Side-chain changes in a nanobody designed against a DUF4258 domain-containing protein

Target, a DUF4258 domain-containing protein from Maricaulaceae: MKLRLTAHAAERIGARGISTDQIKAALTDPDWTTPDPEDPVLVRYYKAMPVPDGRVLRVVARRESGEHAIVTAFFDRGARRGRSE

Starting nanobody (VHH): EVQLVESGGGLVQTGDSLRLSCAASGSDFRYNNMAWFRQAPGKQRELVARVLPFDYTNYADFAKVRFTISRDTAKQTVYLQMSSLRPEDTAVYYCAVRGRIGRYWGQGTQVTVSS

Co-folded model of the target and the binder:
């Protein structure tokens, strides 16, 4: 799987402590996906990550020239597969 | 809600090919994580293949060479092309889609491969 990030996106994602491996995990084995509500060419990929503590990673991507163009990634506190407190 | 209906199973001989179909209905089918699973008697249900958004695919190791998953978004249908079938491929094959709160399953289609 090929990934493409702009330098700006890579800086922001790295500052959040999110690795390329975590992004690849979300893209290849997501827990669920939805279209982006504001831009339907984008897809949101959601995956509960074992680090930190099963928080849900959201990766937003589109297809571009045979690769995934990563728009953003962050841990989404409002997204849960099941409830926890 | 997604509804899934599998078809295309049957009794075949070792070495034959089969194509399974899964007709999907409901909201947001095109962006769901869709997959084929199988369950042989006395065994746990196991992943065969997945198709993800933008038609990205991945396969279990046993399926990588002999099986091909594909999707026709216009028909809301996912296929599993099975080739060089062996008796160990005998199982009920289930179509699945994963939503936020869990996985939705079809009723299954039986594939039986005799020697």
């Amino acid at each position: 799987m090929k990934l493409r990030l702009t330098a700006h996106a890579a800086e922001r994602i790295g500052a959040r402590g999110i690795s390329t491996d975590q992004i690849k995990a979300a893209l290849t084995d997501p827990d669920w996906t939805t279209p982006d509500p504001e831009d339907p060419v984008l897809v949101r990929y959601y995956k509960a990550m074992p680090v930190p503590d099963g928080r849900v990673l959201r990766v937003v991507a589109r297809r571009e020239s045979g690769e995934h163009a990563i728009v953003t990634a962050f841990f989404d506190r409002g997204a849960r597969r099941g409830r926890s407190e | 809600e997604v509804q899934l209906v599998e078809s295309g199973g049957g009794l075949v001989q070792t070495g034959d090919s089969l194509r399974l179909s899964c007709a999907a209905s409901g909201s947001d089918f095109r962006y769901n994580n869709m997959a084929w699973f199988r369950q042989a008697p006395g065994k746990q249900r196991e992943l065969v293949a997945r198709v993800l958004p933008f038609d990205y695919t991945n396969y279990a190791d046993f399926a990588k060479v002999r099986f091909t998953i594909s999707r026709d978004t216009a028909k809301q249908t996912v296929y599993l092309q099975m080739s060089s079938l062996r008796p160990e491929d005998t199982a009920v094959y289930y179509c699945a889609v994963r939503g936020r709160i869990g996985r939705y399953w079809g009723q299954g289609t039986q594939v039986t491969v005799s020697s």

The site spanned target residues L27 to P35, a strand surface including V43, Y45, R63 and H68, and a loop near the C terminus. Initially, binder R50 and R98 formed salt bridges with target D29 and D31, while binder P53 and F54 lay against target V43. Numbering is sequential along each chain rather than by an antibody scheme. All structures and effects on binding were computational predictions, not measurements. Each trial was compared with the best design so far, called the reference.

Trial 1 combined Y31T and N33F in CDR1 and was predicted to diminish binding. Binder Y31 had made no consistent contact, and N33 had only grazed target P30 and T33. The variant could not be placed reliably, so contacts offered no explanation. The starting design remained the reference.

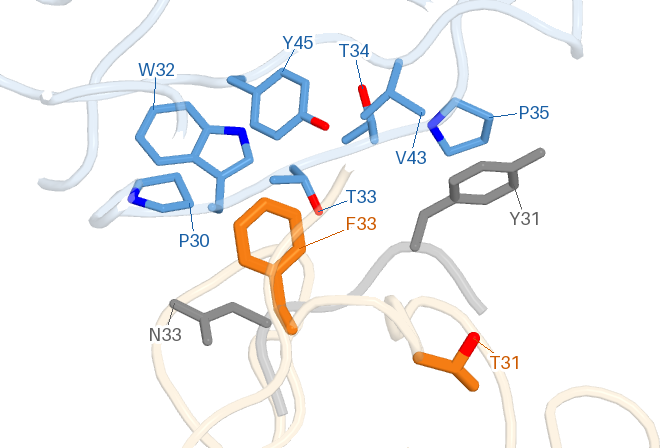
Y31T and N33F near target P30, T33, P35 and V43, with old side chains gray, new ones orange and target residues blue. These views use one predicted model apiece and draw its polar contacts as dashes; only those that persist from model to model count as bonds in the text.

In trial 2, Y56F in CDR2 with R98N and I101R in CDR3 was predicted to boost binding greatly. Binder Y56 had rested on target M1 and H68; F56, lacking the hydroxyl, met R63, G66, E67 and H68. N98 traded the salt bridge with target D31 for a hydrogen bond to the P30 backbone, and R101 reached target G82, whereas I101 had no steady partner. Short polar side chains suit exposed backbone, though no change could be credited alone. All three entered the reference.

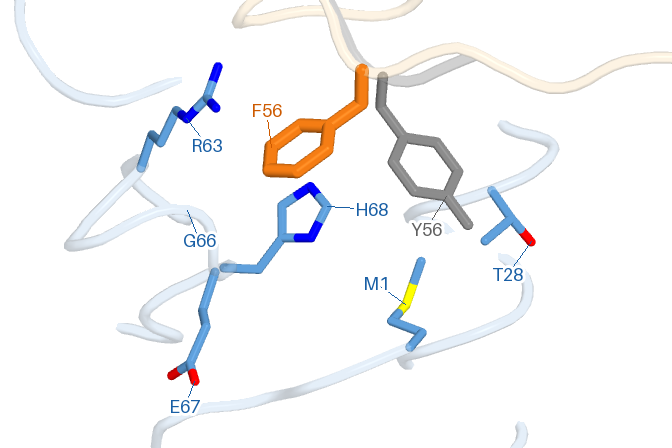
Y56F with target M1, R63, G66, E67 and H68.

Trial 3, F56I with R100Y, was predicted to diminish binding sharply and was discarded. Binder R100 had lain against target W32 and hydrogen-bonded to the backbone of G78, R80 and G82. Tyrosine lacks arginine's multiple donors, and isoleucine lacks the flat ring that F56 set against target H68. Either loss could have mattered, but no dependable pose emerged.

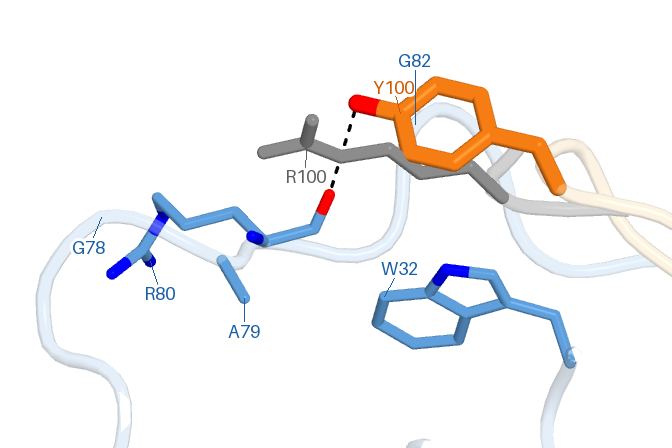
R100Y with target W32, G78, R80 and G82.

Y31Q and N58E, in trial 4, were also predicted to diminish binding greatly. In the reference, binder Y31 now rested on target P35 and V43 and hydrogen-bonded with T33 and P40, while N58 bonded to the target T28 backbone. The variant's placement was uncertain. Glutamine gave up a ring suited to nonpolar neighbors, and glutamate cannot normally donate a hydrogen bond to a carbonyl. Neither was kept.

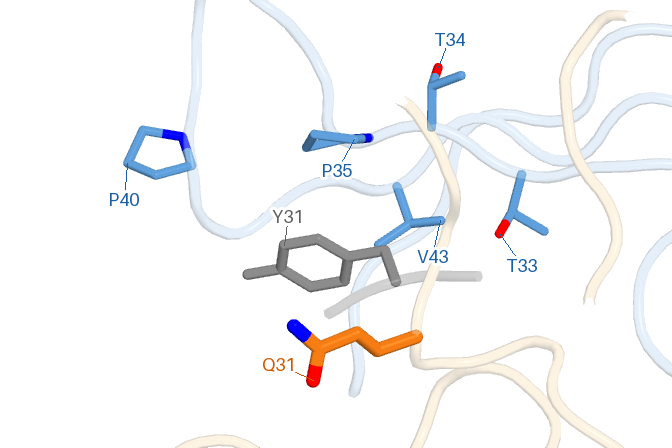
Y31Q with target T33, P35, P40 and V43.

Trial 5 brought together L52F, F54L and R101G, which were predicted to diminish binding substantially. Binder L52 had sat on target T28 and P30, F54 on V43 and A61 to R63, and R101 on G82. Moving the ring from position 54 to 52 may have underfilled one spot and crowded the other, although the model settled on no arrangement. The reference stood.

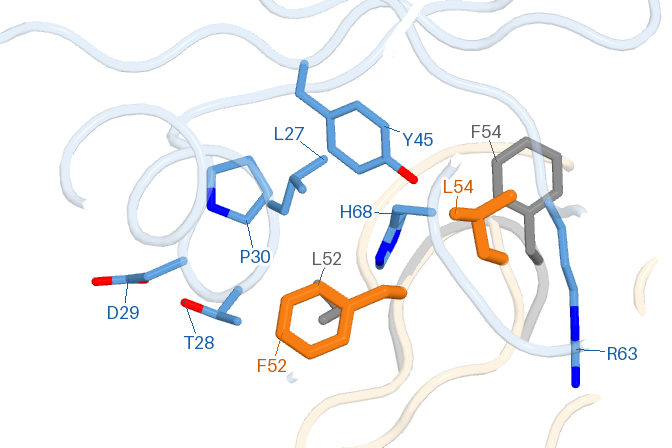
L52F and F54L with target T28, P30, Y45 and R63.

For trial 6, N98E with R101K, the prediction was greatly diminished binding, and both were dropped. No reliable pose replaced binder N98's bond to the target P30 backbone or R101's contact with G82. Glutamate removed an amide donor and would have brought negative charge near target D31, a plausible liability.

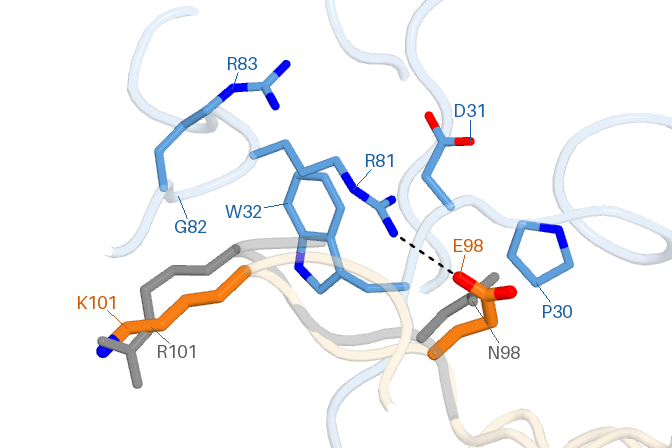
N98E and R101K with target P30, D31, R81 and G82.

Trial 7 joined L52F to R100Q and G102E and was predicted to diminish binding markedly. The complex could not be modelled with confidence. Besides enlarging binder L52 next to target T28 and P30, it shortened R100, perhaps too much to span target W32 and the G78 to G82 loop. G102 had only brushed target R81. None was retained.

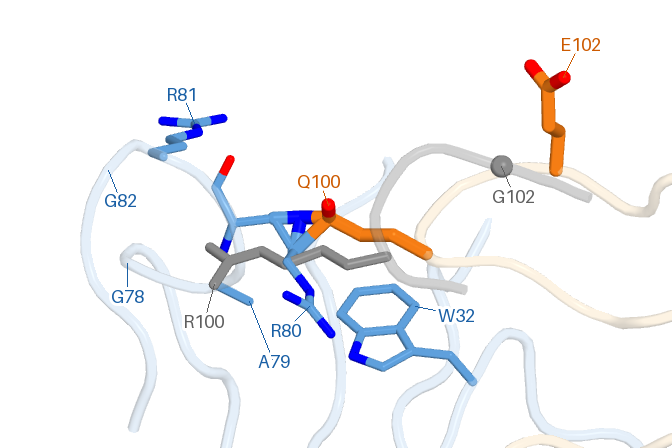
R100Q and G102E with target W32, G78, R80 and R81.

N33S and L52Q, paired in trial 8, were predicted to diminish binding severely and were set aside. Both original binder residues had touched target P30, with N33 also bonding to its backbone. Serine may have been too short for that bond, or glutamine a poor fit beside target T28, but there was no trustworthy pose to check.

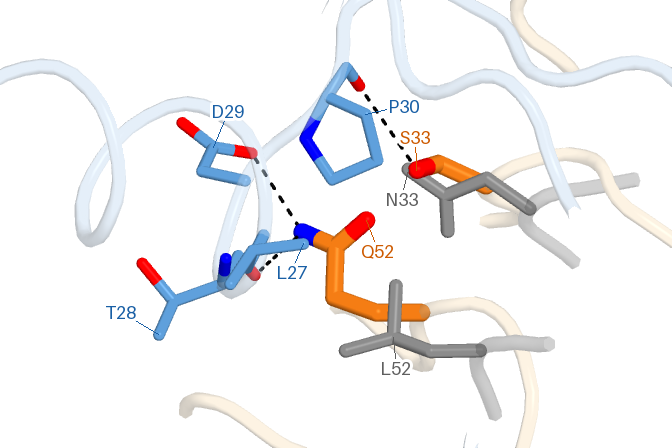
N33S and L52Q with target L27, T28, D29 and P30.

In trial 9, D28E in CDR1 and G99K in CDR3 were predicted to boost binding. Binder D28 had lacked a steady contact, whereas E28, one methylene longer, reached target P35. K99, like the glycine before it, only skimmed target D31 and W32. Binder R50 also settled against target D29. The added packing may explain the gain, and both changes were carried forward.

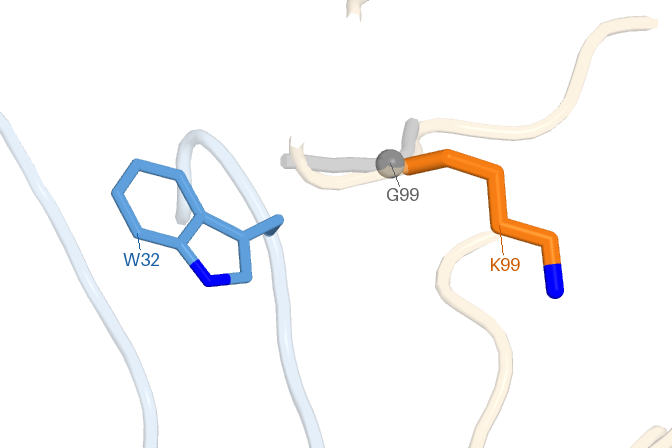
G99K with target W32.

Trial 10, F54W with R101K, was predicted to diminish binding. Binder W54 kept target V43 and the backbone-mediated bond with R63, but exchanged R62 for V41. K101 touched target G82 and S84, where R101 by then had no stable contact, while binder R100 lost its bond to the G78 backbone. The bulkier indole may have fitted less well, or the lost bond may have counted. The reference was unchanged.

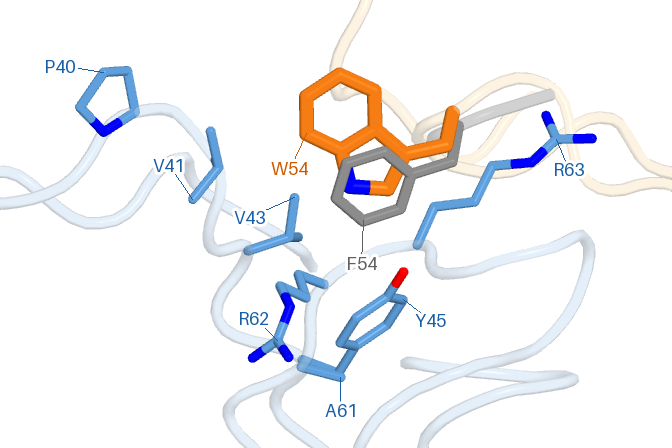
F54W with target V41, V43, R62 and R63.

R50E and L52R were predicted in trial 11 to diminish binding greatly, and neither was adopted. Binder R50 had formed a salt bridge with target D29, so glutamate would have turned attraction into repulsion. Arginine also put a long, charged chain where L52 had met target T28 and P30. Both explanations were inferences, since the variant had no credible placement.

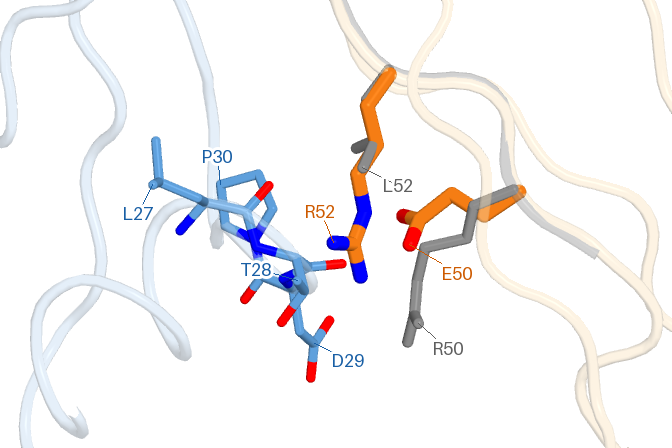
R50E and L52R with target T28, D29 and P30.

Trial 12 paired N32Q with L52N and was predicted to boost binding. Binder residue 32 touched target T33 only lightly, before and after. N52 gave up leucine's packing on target T28 and P30, instead meeting Y45 and hydrogen-bonding to H68 and the L27 backbone. Binder F54 gained target Y45 and H68, and D55 gained R63, although F56 left R63 and G66, and N33 lost its bond to P30. Given the glutamine variant in trial 8, the amide's short length may have mattered as much as its polarity. Both changes joined the reference.

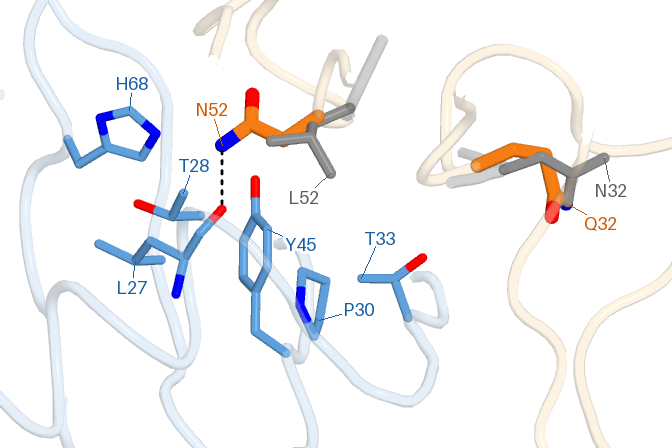
N32Q and L52N with target L27, T33, Y45 and H68.

Y31N with N33V, trial 13, was predicted to diminish binding considerably. Binder N31 retained target T33, P35 and V43 but lost tyrosine's bond to the P40 backbone, presumably through shorter reach. V33 rested on target P30 as N33 had. Binder N52 also lost target Y45, and P53 lost T33, suggesting that CDR2 had loosened. The variant was discarded.

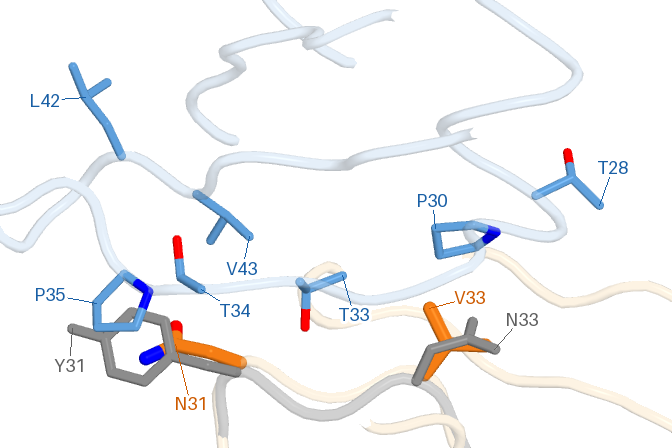
Y31N and N33V with target P30, T33, P35 and V43.

Trial 14 introduced Y31P and K99P, with binding predicted to diminish greatly. Proline would have removed binder Y31's ring from target P35 and V43, along with a backbone NH that may have served the bond with T33. K99 had made only glancing contacts, but proline could have distorted CDR3. No convincing pose was found, and the reference stayed.

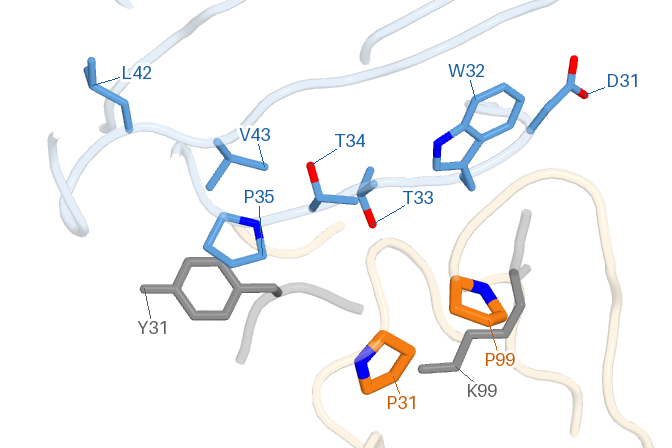
Y31P and K99P with target W32, T33, P35 and V43.

In trial 15, R50H and F54N were predicted to diminish binding steeply. Binder H50, shorter and mostly neutral, scarcely reached target D29, R50's salt-bridge partner. N54 hydrogen-bonded to target R63 but gave up the ring's broad packing on V43, Y45, A61 to R63 and H68. Binder D55 lost its salt bridge with target R63, and N98 its bond to P30. A new contact between binder R100 and target A79 apparently did not compensate, and the pair was rejected.

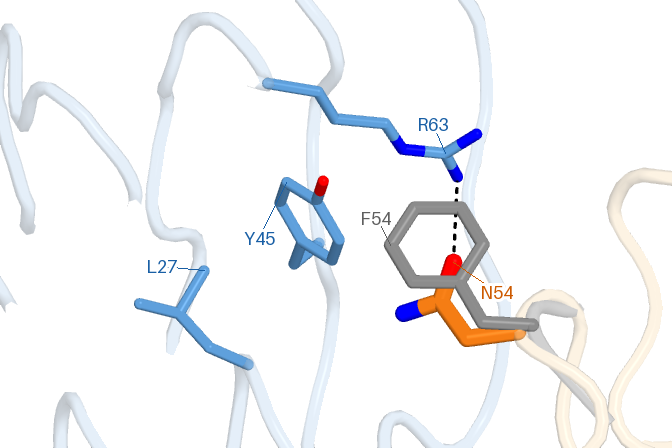
F54N with target L27, Y45 and R63.

F54I and D55T, in trial 16, were likewise predicted to diminish binding heavily and were not kept. The pose was unresolved. Branched isoleucine probably could not cover the target surface from V43 to H68 as binder F54 had, and neutral threonine could not replace the D55 salt bridge with target R63.

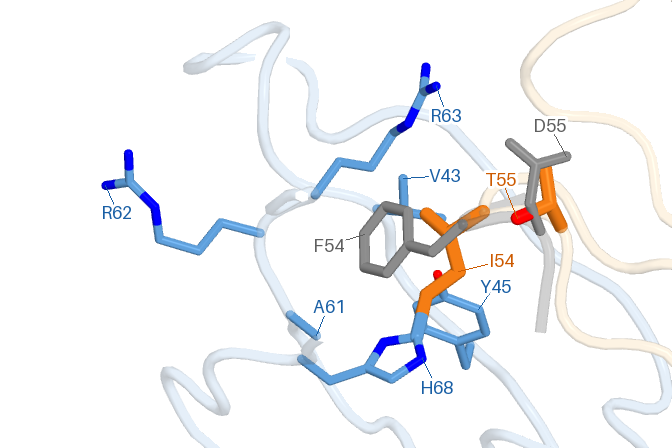
F54I and D55T with target V43, Y45, R63 and H68.

Trial 17 combined R50H with G102A and was predicted to diminish binding greatly. Binder G102 had hardly touched target R81, whereas R50 had engaged T28 and D29. Losing the salt bridge was the likelier cause, though the model gave no firm pose and alanine could have constrained CDR3. The reference was retained.

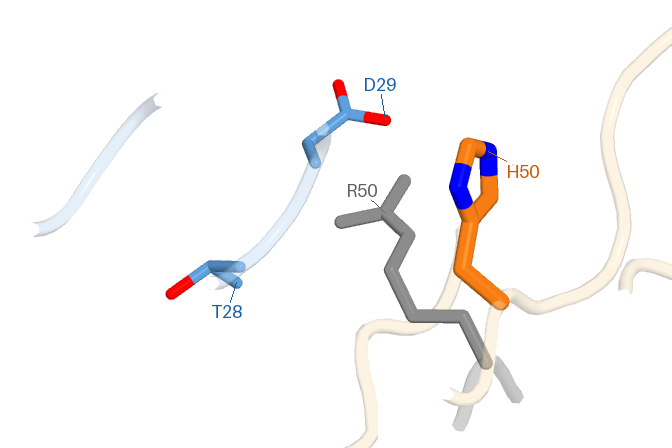
R50H with target T28 and D29.

In trial 18, R50T, F54E and F56H were predicted to diminish binding drastically and were dropped. They removed the binder's positive charge opposite target D29, placed an acid against target V43 and Y45, and made the ring beside target M1, T28 and H68 more polar. Without a reliable pose, their effects could not be separated.

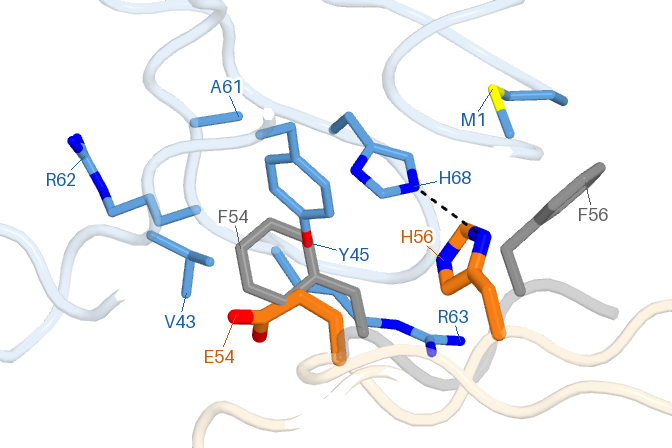
F54E and F56H with target M1, V43, Y45 and H68.

The best design came from trial 12 and carried D28E, N32Q, L52N, Y56F, R98N, G99K and I101R. It had a confidently modelled interface and was predicted to bind far better than the start.

Final sequence: EVQLVESGGGLVQTGDSLRLSCAASGSEFRYQNMAWFRQAPGKQRELVARVNPFDFTNYADFAKVRFTISRDTAKQTVYLQMSSLRPEDTAVYYCAVNKRRGRYWGQGTQVTVSS

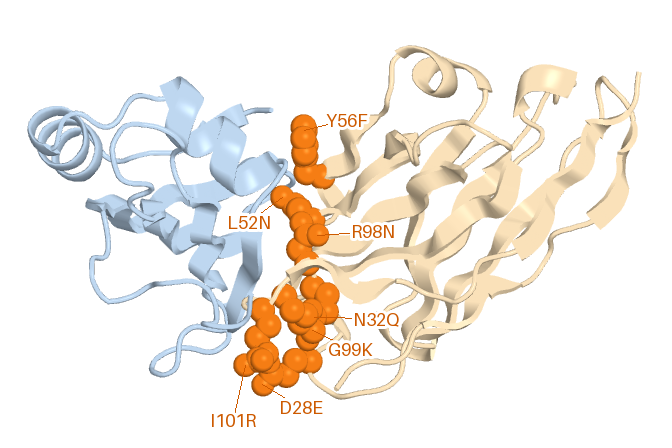
The whole final complex, with the target pale blue, the binder pale orange and side chains that differ from the start as orange spheres.

Because changes were always combined, preferences at single positions remain inferences. The predictions favored aromatic binder residues on the target's nonpolar surfaces: Y31 on P35 and V43, F54 with its neighbor P53 on V43 and Y45, and F56 by M1 and H68. They favored complementary charges, binder R50 opposite target D29 and binder D55 opposite target R63. Short amides at binder positions 52 and 98 suited the target backbone at L27 and P30, and the long binder R100 linked target W32 to the R80 backbone. Binder E28 added peripheral contact with target P35. The predictions disfavored variants that removed the ring at binder position 31, replaced F54 with either smaller or larger residues, gave up R50 or R100, put long or bulky side chains at 52, or introduced glutamate at 50 or 98 near the target's acidic D29 and D31.